Shaping a nanobody against CmtR

The site on CmtR, an HTH-type transcriptional regulator from Actinomycetes, posed a mixed chemical problem. Apolar side chains lay among charged groups and loop backbone, so a binder had to cover greasy surface without leaving polar atoms stranded.

Target sequence: MLTCETRESALARLGRALADPSRCRILVALLDGVCYPGQLASHLGLTRSNVSNHLSCLRACGLVIATYEGRQVRYALADSHLTRALGELVQVVLAVDTDQPCPAEQAPLAGAVEMTGNRTGNR

Starting nanobody: DVQLVESGGGLVQPGGSLRLSCAASGFTIKDYTMSWFRQAPGKEREFIGAITQLLGLTYYADSEKGRFTISRDNSKNTLYLQMNSLRPEDTAVYYCAAKRYLKSIYDEDYDYWGQGTLVTVSS

Co-folded model of the target and the binder:
């Protein structure tokens, strides 16, 4: 019998990828059809190396695929179900007070900045 | 009941300017990635530019060389293409297109297309 990743384990891996605000911004841009790392960096205000590191992580997690086009690399979400799920997730309106910090937003992450509240002064 | 209707095409001299409109009905353009494509006689349809759904950012094909500007007016539910410094090689039928959650803004994988408006650039 071959060992497979459980659905619960796959969901947990997706959740860890989504817990980073910069990776979320990259995923949203991929939903918009923005597929080149230079465009991601320029339009999101991230460095090329930061974008490359996040894309590498997303690729290693199986969430994106890379297609080589000569000197450029084109990125896309790896699965149409993932695209539909993320598309629905970005539509969700949570009935919460956004001024109230989430416990995960209070935890110091190495070099991370939570997206809620439009923070300045990141790396 | 979704419809895209391009207008504003016509005959223009080299070096001239033209503004194309794409009136949308049956959906709100703010919620869609909106793009312009063109097809010259005997050629494949090519990407001109897009304004994206989630981030609202603009992207352009290198071929237009900074001469074209995409904009939208959400109150009129209309997409625009401002074309300046027109050349005979810009002669084509111009199409607008719309889709939510794209794999790539550059591919012709759009759900809705207008019927096109002809632009002819000649002396």
């Amino acid at each position: 019998m071959l060992t497979c990743e459980t659905r619960e384990s796959a969901l947990a891996r997706l959740g860890r990828a989504l817990a980073d605000p910069s990776r979320c911004r990259i995923l949203v841009a991929l939903l918009d059809g923005v597929c080149y790392p230079g465009q991601l960096a320029s339009h999101l205000g991230l460095t090329r190396s930061n974008v490359s590191n996040h894309l590498s992580c997303l690729r290693a997690c199986g969430l994106v695929i890379a297609t080589y086009e000569g000197r450029q690399v084109r990125y896309a979400l790896a699965d149409s179900h993932l695209t539909r799920a993320l598309g629905e997730l970005v539509q969700v309106v949570l009935a919460v007070d956004t001024d109230q910090p989430c416990p995960a937003e209070q935890a110091p992450l190495a070099g991370a900045v939570e997206m809620t509240g439009n923070r300045t002064g990141n790396r | 009941d979704v419809q895209l209707v391009e207008s504003g095409g016509g005959l223009v001299q080299p070096g001239g300017s033209l503004r194309l409109s794409c009136a949308a009905s049956g959906f709100t353009i703010k919620d869609y990635t909106m793009s312009w494509f063109r097809q010259a006689p005997g050629k494949e349809r090519e990407f001109i530019g897009a304004i994206t759904q989630l981030l609202g950012l603009t992207y352009y094909a290198d071929s237009e060389k900074g001469r074209f500007t995409i904009s939208r007016d959400n109150s009129k539910n209309t997409l625009y293409l401002q074309m300046n410094s027109l050349r005979p090689e810009d002669t084509a039928v111009y199409y607008c297109a719309a889709k939510r959650y794209l794999k790539s803004i550059y591919d012709e994988d759009y759900d809705y297309w207008g019927q096109g408006t002809l632009v002819t650039v000649s002396s």

The structures and the changes in binding were all computed, and none was measured. Numbering runs sequentially along each chain, without an antibody scheme. Below, a "position" always belongs to the nanobody, while residues written like D32 belong to the target. Each variant was made from the baseline, the best design up to that point.

The first substitution was S to T at position 104, in CDR3, where serine grazed G33, C35 and R74. Once it was in the sequence, predicted affinity was lower. Threonine grazed the same residues, but position 105 lost its backbone hydrogen bond to G33, perhaps because the added branch disturbed the loop in this background.

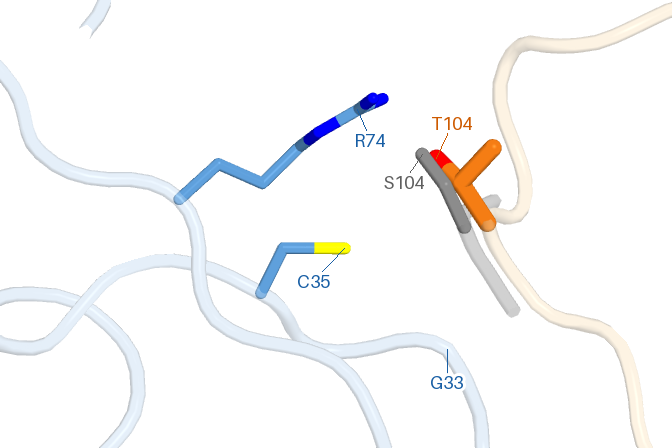
S to T at position 104 near G33, C35 and R74, with the old side chain gray, the new one orange and target residues blue. These views use one predicted model apiece and draw its polar contacts as dashes; the discussion ignores those that don't recur across predictions.

L to H at position 57 replaced a CDR2 leucine resting against H43. My read of the prediction was a probable gain in affinity, and this became the baseline. Histidine also rested against H43, so the contacts did not explain the gain.

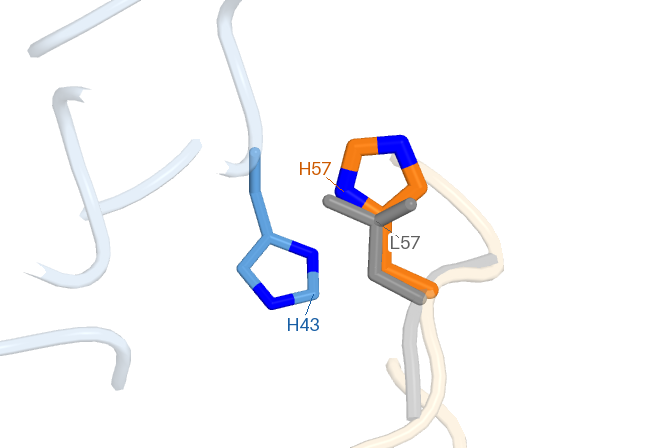
L to H at position 57, beside H43.

Q to L at position 53 changed a CDR2 residue whose backbone hydrogen-bonded to D32. With it made, binding was predicted to be comparable, and the baseline stood. Leucine kept the bond, as one might expect of a main-chain contact.

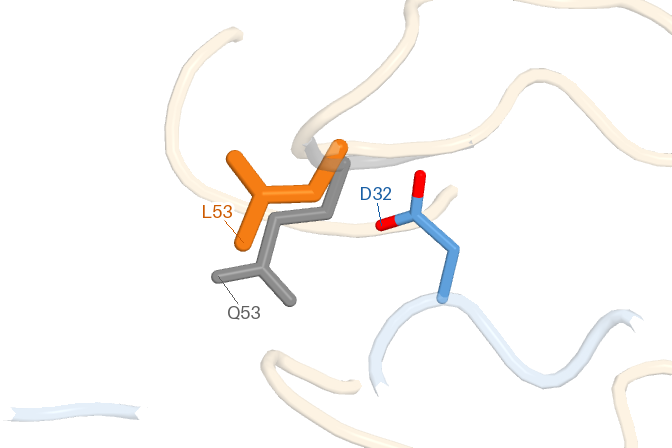
Q to L at position 53, beside D32.

The next variant paired L to I at position 54 with Y to T at position 101. The CDR2 leucine covered V28, L31 and D32, while the CDR3 tyrosine lay on L31 and G87 and hydrogen-bonded to G87 and Q91. Carrying both, the nanobody was predicted to bind far more weakly. Isoleucine traded V28 for V90, threonine found no lasting contact, and positions 53 and 102 each lost a backbone bond. Neither substitution could be blamed alone.

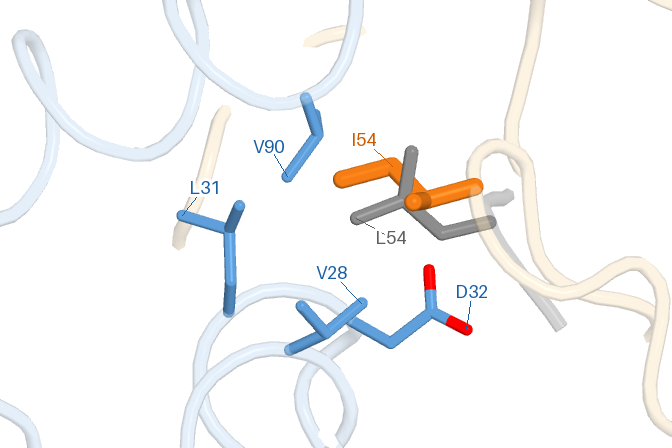
L to I at position 54, with V28, L31, D32 and V90.

H to L at position 57 and Y to V at position 59 came with Y to T at position 101 and K to S at position 103. Both CDR2 residues touched H43, with position 59 also reaching V34 and Q39. Position 101 held L31, G87 and Q91, and the lysine brushed G33, C35 and Y75. Once these were in, predicted affinity was higher, and all four were carried forward. Leucine and valine met H43, while threonine and serine touched little. Position 102 exchanged its backbone bonds for packing against L31, framework position 60 gained a backbone bond to Q39, and position 106 reached V34. This resettling may have outweighed the lost tyrosine contacts.

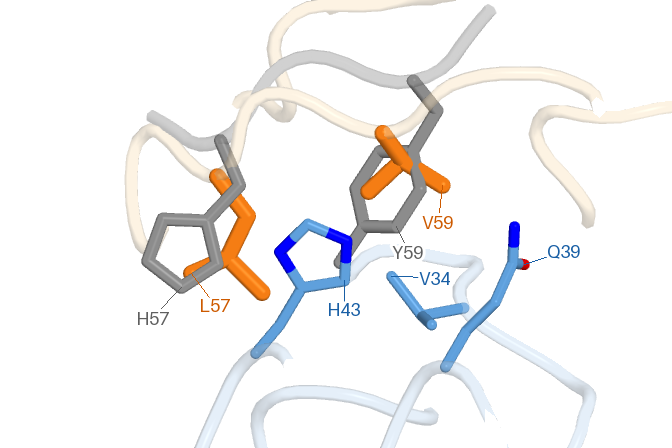
Y to V at position 59 and H to L at position 57, with V34, Q39 and H43.

Another variant combined T to S at positions 28 and 52, V to Y at position 59 and S to T at position 104. Position 28, in CDR1, had no stable contact, but position 52 hydrogen-bonded to D32, position 59 touched H43 and position 104 bonded to R74. I read the prediction as a large loss in affinity. No reliable binding pose emerged, leaving the cause unresolved.

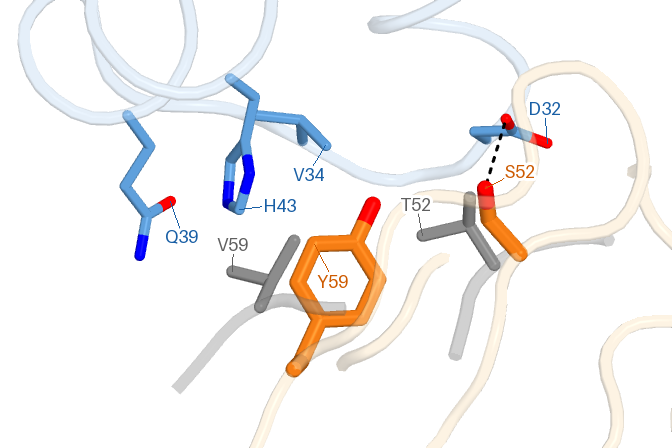
V to Y at position 59 and T to S at position 52, with D32, V34, Q39 and H43.

L to P at position 54, L to I at position 55 and G to R at position 56 were joined by Y to N at position 106. The leucines covered the helix around V28 and bonded to D32 through their backbones, the glycine skimmed D32, and the tyrosine spanned V34, C35, Y36 and Q39. With these made, binding was expected to be far poorer. The complex could not be modelled with confidence. Proline lacks the amide hydrogen that a carboxylate accepts, which made it one suspect among several.

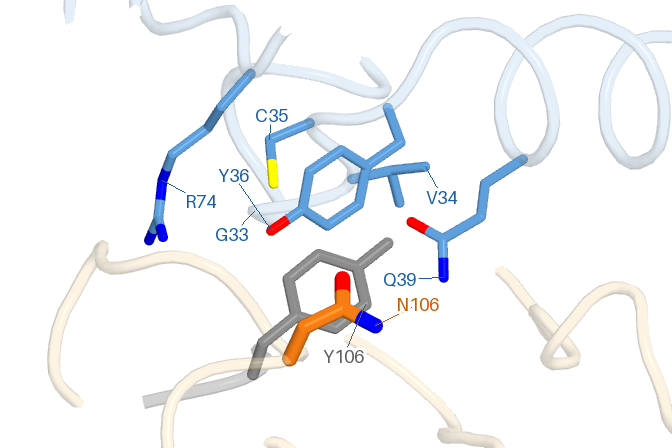
Y to N at position 106, with V34, C35, Y36 and Q39.

L to I at position 54 was then paired with S to T at position 104. The leucine contacted V28, L31, D32 and V90, and the serine bonded to R74. Carrying the pair, the nanobody was predicted to bind more strongly, and it became the baseline. Isoleucine gave up V28 and threonine gave up the R74 bond, so the contacts offered no explanation. Both substitutions had appeared in losing variants, suggesting that their effects depended on the surrounding sequence.

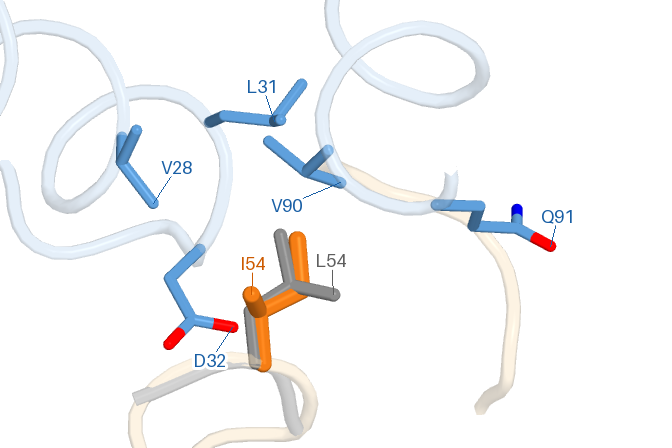
L to I at position 54, with V28, L31, D32, V90 and Q91.

Next came T to N at position 52, L to F at position 57, V to H at position 59 and D to E at position 107. The threonine bonded to D32, leucine and valine lay against H43, and the aspartate formed a salt bridge with R74. Once these were in, predicted affinity was much lower. There was no trustworthy pose, though every replacement was larger and crowding was plausible.

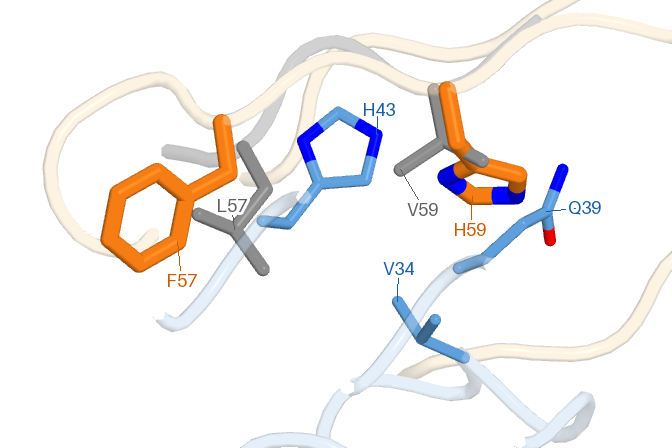
L to F at position 57 and V to H at position 59, overlaid on the earlier pose near V34, Q39 and H43.

T to V at position 33 and T to S at position 52 accompanied I to F at position 54 and V to Y at position 59. The first threonine grazed D32 and the second bonded to it. Isoleucine touched L31, D32 and V90, and valine touched Q39 and H43. My read was a large predicted loss. Serine kept its bond and phenylalanine added V28, but the nanobody shifted, tyrosine found no steady partner, and framework bonds to Q39 and Q72 disappeared. The bulkier rings may have forced the move.

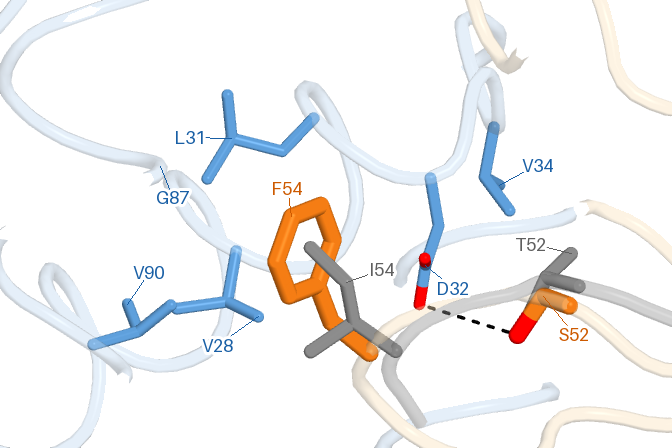
I to F at position 54 and T to S at position 52, with V28, L31, D32 and V90.

L to G at position 102 removed a CDR3 side chain that leaned on L31. With it made, modelled binding was far poorer. Glycine only brushed G33, the pose moved, and position 105 lost its hold on G33 as position 104 bonded there instead. The leucine probably both buried apolar surface and steadied the loop.

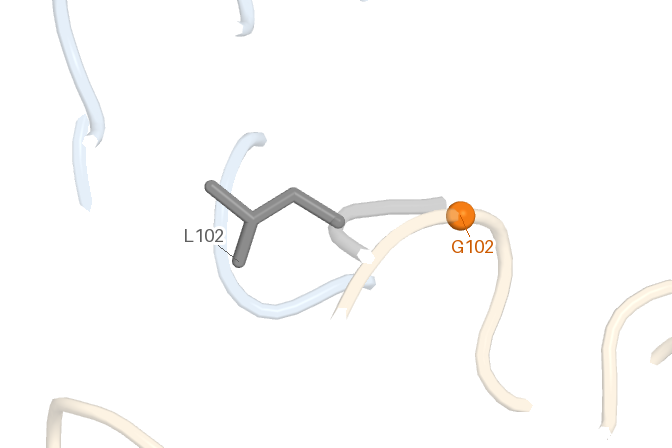
L to G at position 102, with the old binder laid onto the new pose.

L to N at position 55 replaced the leucine covering V28 and A29. Carrying it, the nanobody was predicted to be a much weaker binder. Asparagine retained the backbone bond to D32 but lost the packing, presumably because an amide suited that apolar patch poorly.

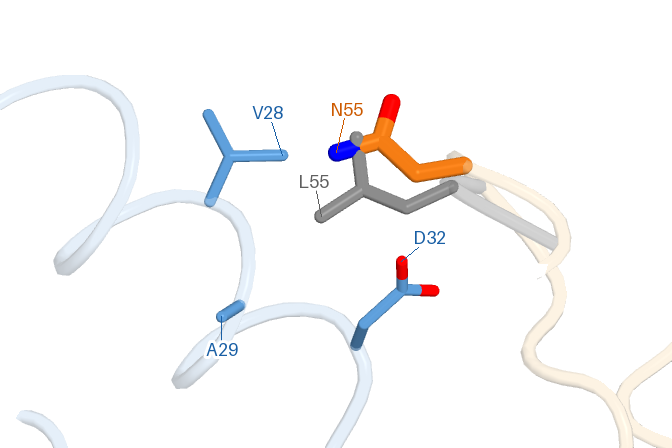
L to N at position 55, with V28, A29 and D32.

I to T at position 105 altered a residue that lay over G33 and bonded to it, backbone to backbone. Once it was in, computed affinity was far lower. Threonine lay against R74 instead, the pose shifted, and position 106 lost its grip on C35. Glycine leaves the target's backbone exposed, and the larger, apolar isoleucine probably covered it better.

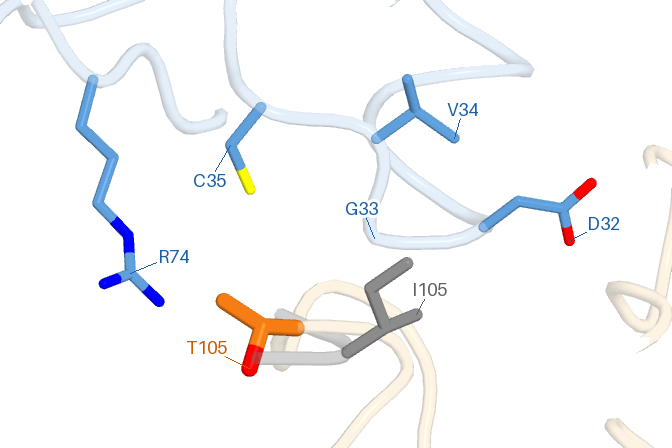
I to T at position 105, with G33, C35 and R74.

L to V at position 55 again changed the leucine on V28 and A29. I read the prediction as a probable loss, though milder than with asparagine. Valine likewise kept the D32 bond and lost the packing, suggesting that this position needed reach as well as apolar character.

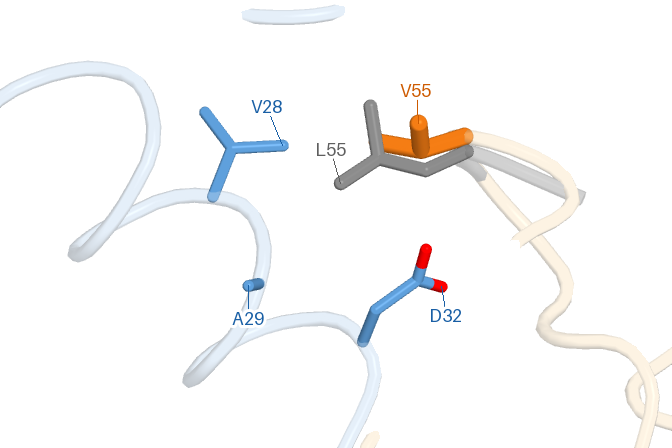
L to V at position 55, with V28, A29 and D32.

L to I at position 102 and Y to R at position 106 changed the leucine on L31 and the tyrosine that spanned V34 to Y36 and bonded to C35 and Q39. With both made, binding was expected to be far poorer. No dependable pose was found. Losing the broad aromatic contact was a plausible cause, but was never tested alone.

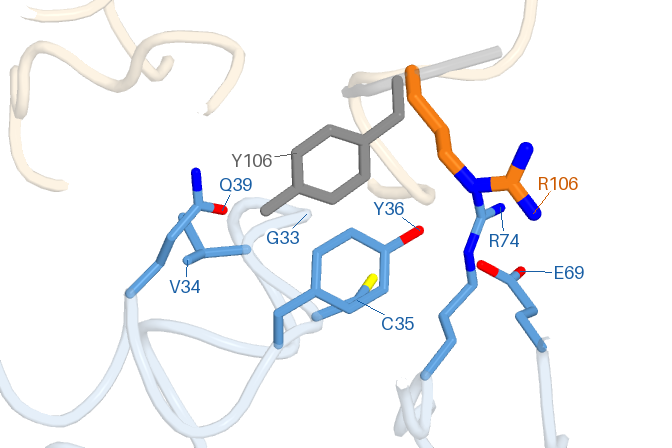
Y to R at position 106, overlaid on the earlier pose near V34, C35, Y36 and Q39.

Q to G at position 53 was combined with L to F at positions 55 and 102 and S to R at position 103. The glutamine's backbone bonded to D32, the leucines covered V28, A29 and L31, and the serine skimmed L31 to G33. Carrying these, the nanobody was predicted to bind far more weakly. Its placement was too uncertain to separate added bulk from added flexibility.

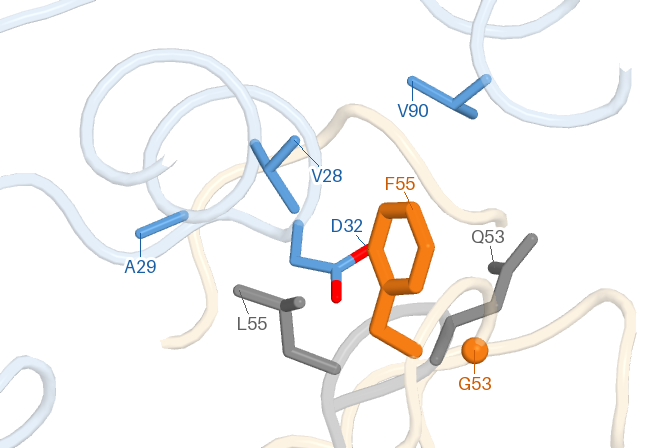
L to F at position 55 and Q to G at position 53, with V28, A29, D32 and V90.

Q to N at position 53 came with L to D at position 102, T to N at position 104 and D to T at position 107. In order, the old residues bonded to D32, leaned on L31, grazed the loop around C35 and paired with R74. Once these were in, predicted affinity was much lower. Position 53 kept its bond and position 104 settled against C35, but the L31 packing and the salt bridge were gone. Either loss could have contributed, as could placing a carboxylate near D32.

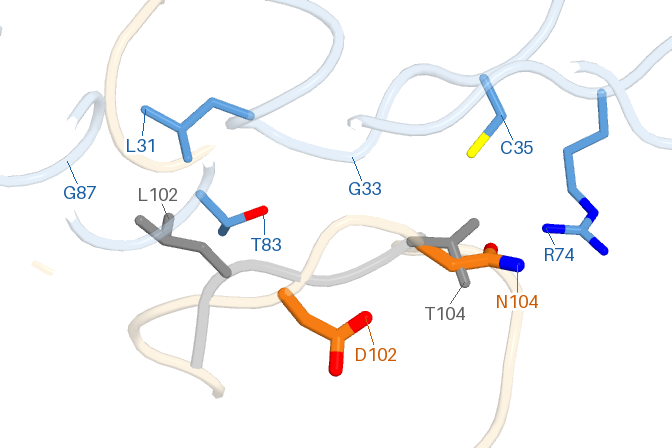
L to D at position 102 and T to N at position 104, with L31, G33, C35 and R74.

The best design was therefore the baseline set by L to I at position 54 and S to T at position 104. It also carried Y to V at position 59, Y to T at position 101 and K to S at position 103, with position 57 back at leucine. It was predicted to bind far better than the starting nanobody, with a confidently modelled interface.

Final sequence: DVQLVESGGGLVQPGGSLRLSCAASGFTIKDYTMSWFRQAPGKEREFIGAITQILGLTVYADSEKGRFTISRDNSKNTLYLQMNSLRPEDTAVYYCAAKRTLSTIYDEDYDYWGQGTLVTVSS

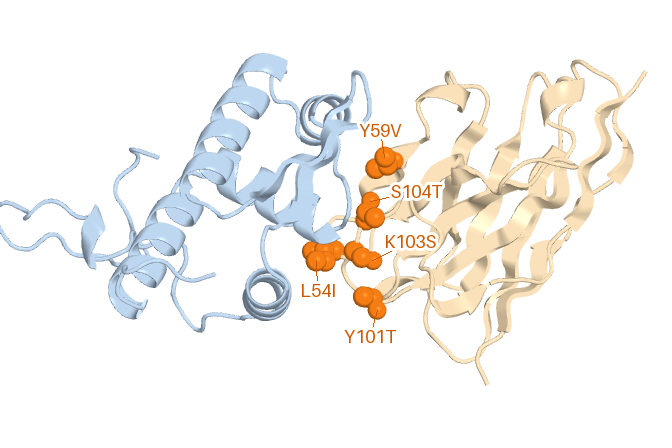
The final complex, with the target pale blue, the nanobody pale orange and side chains that differ from the start as orange spheres.

The predictions favored a CDR2 that surrounded D32 with hydrogen bonds, from threonine at position 52 and the backbone of positions 53 to 55. Around these sat aliphatic side chains: isoleucine at position 54 on L31 and V90, leucine at position 55 on V28 and A29, and leucine and valine at positions 57 and 59 by H43. In CDR3 they favored leucine at position 102 on L31, isoleucine at position 105 over G33, tyrosine at position 106 across V34 to Y36, and aspartate at position 107 facing R74. The clearest things to avoid were smaller or more polar residues at positions 55, 102 and 105, each tested singly. The case for keeping positions 52, 106 and 107, and against adding bulky rings to CDR2, rested on modelled contacts and combined substitutions and was less certain.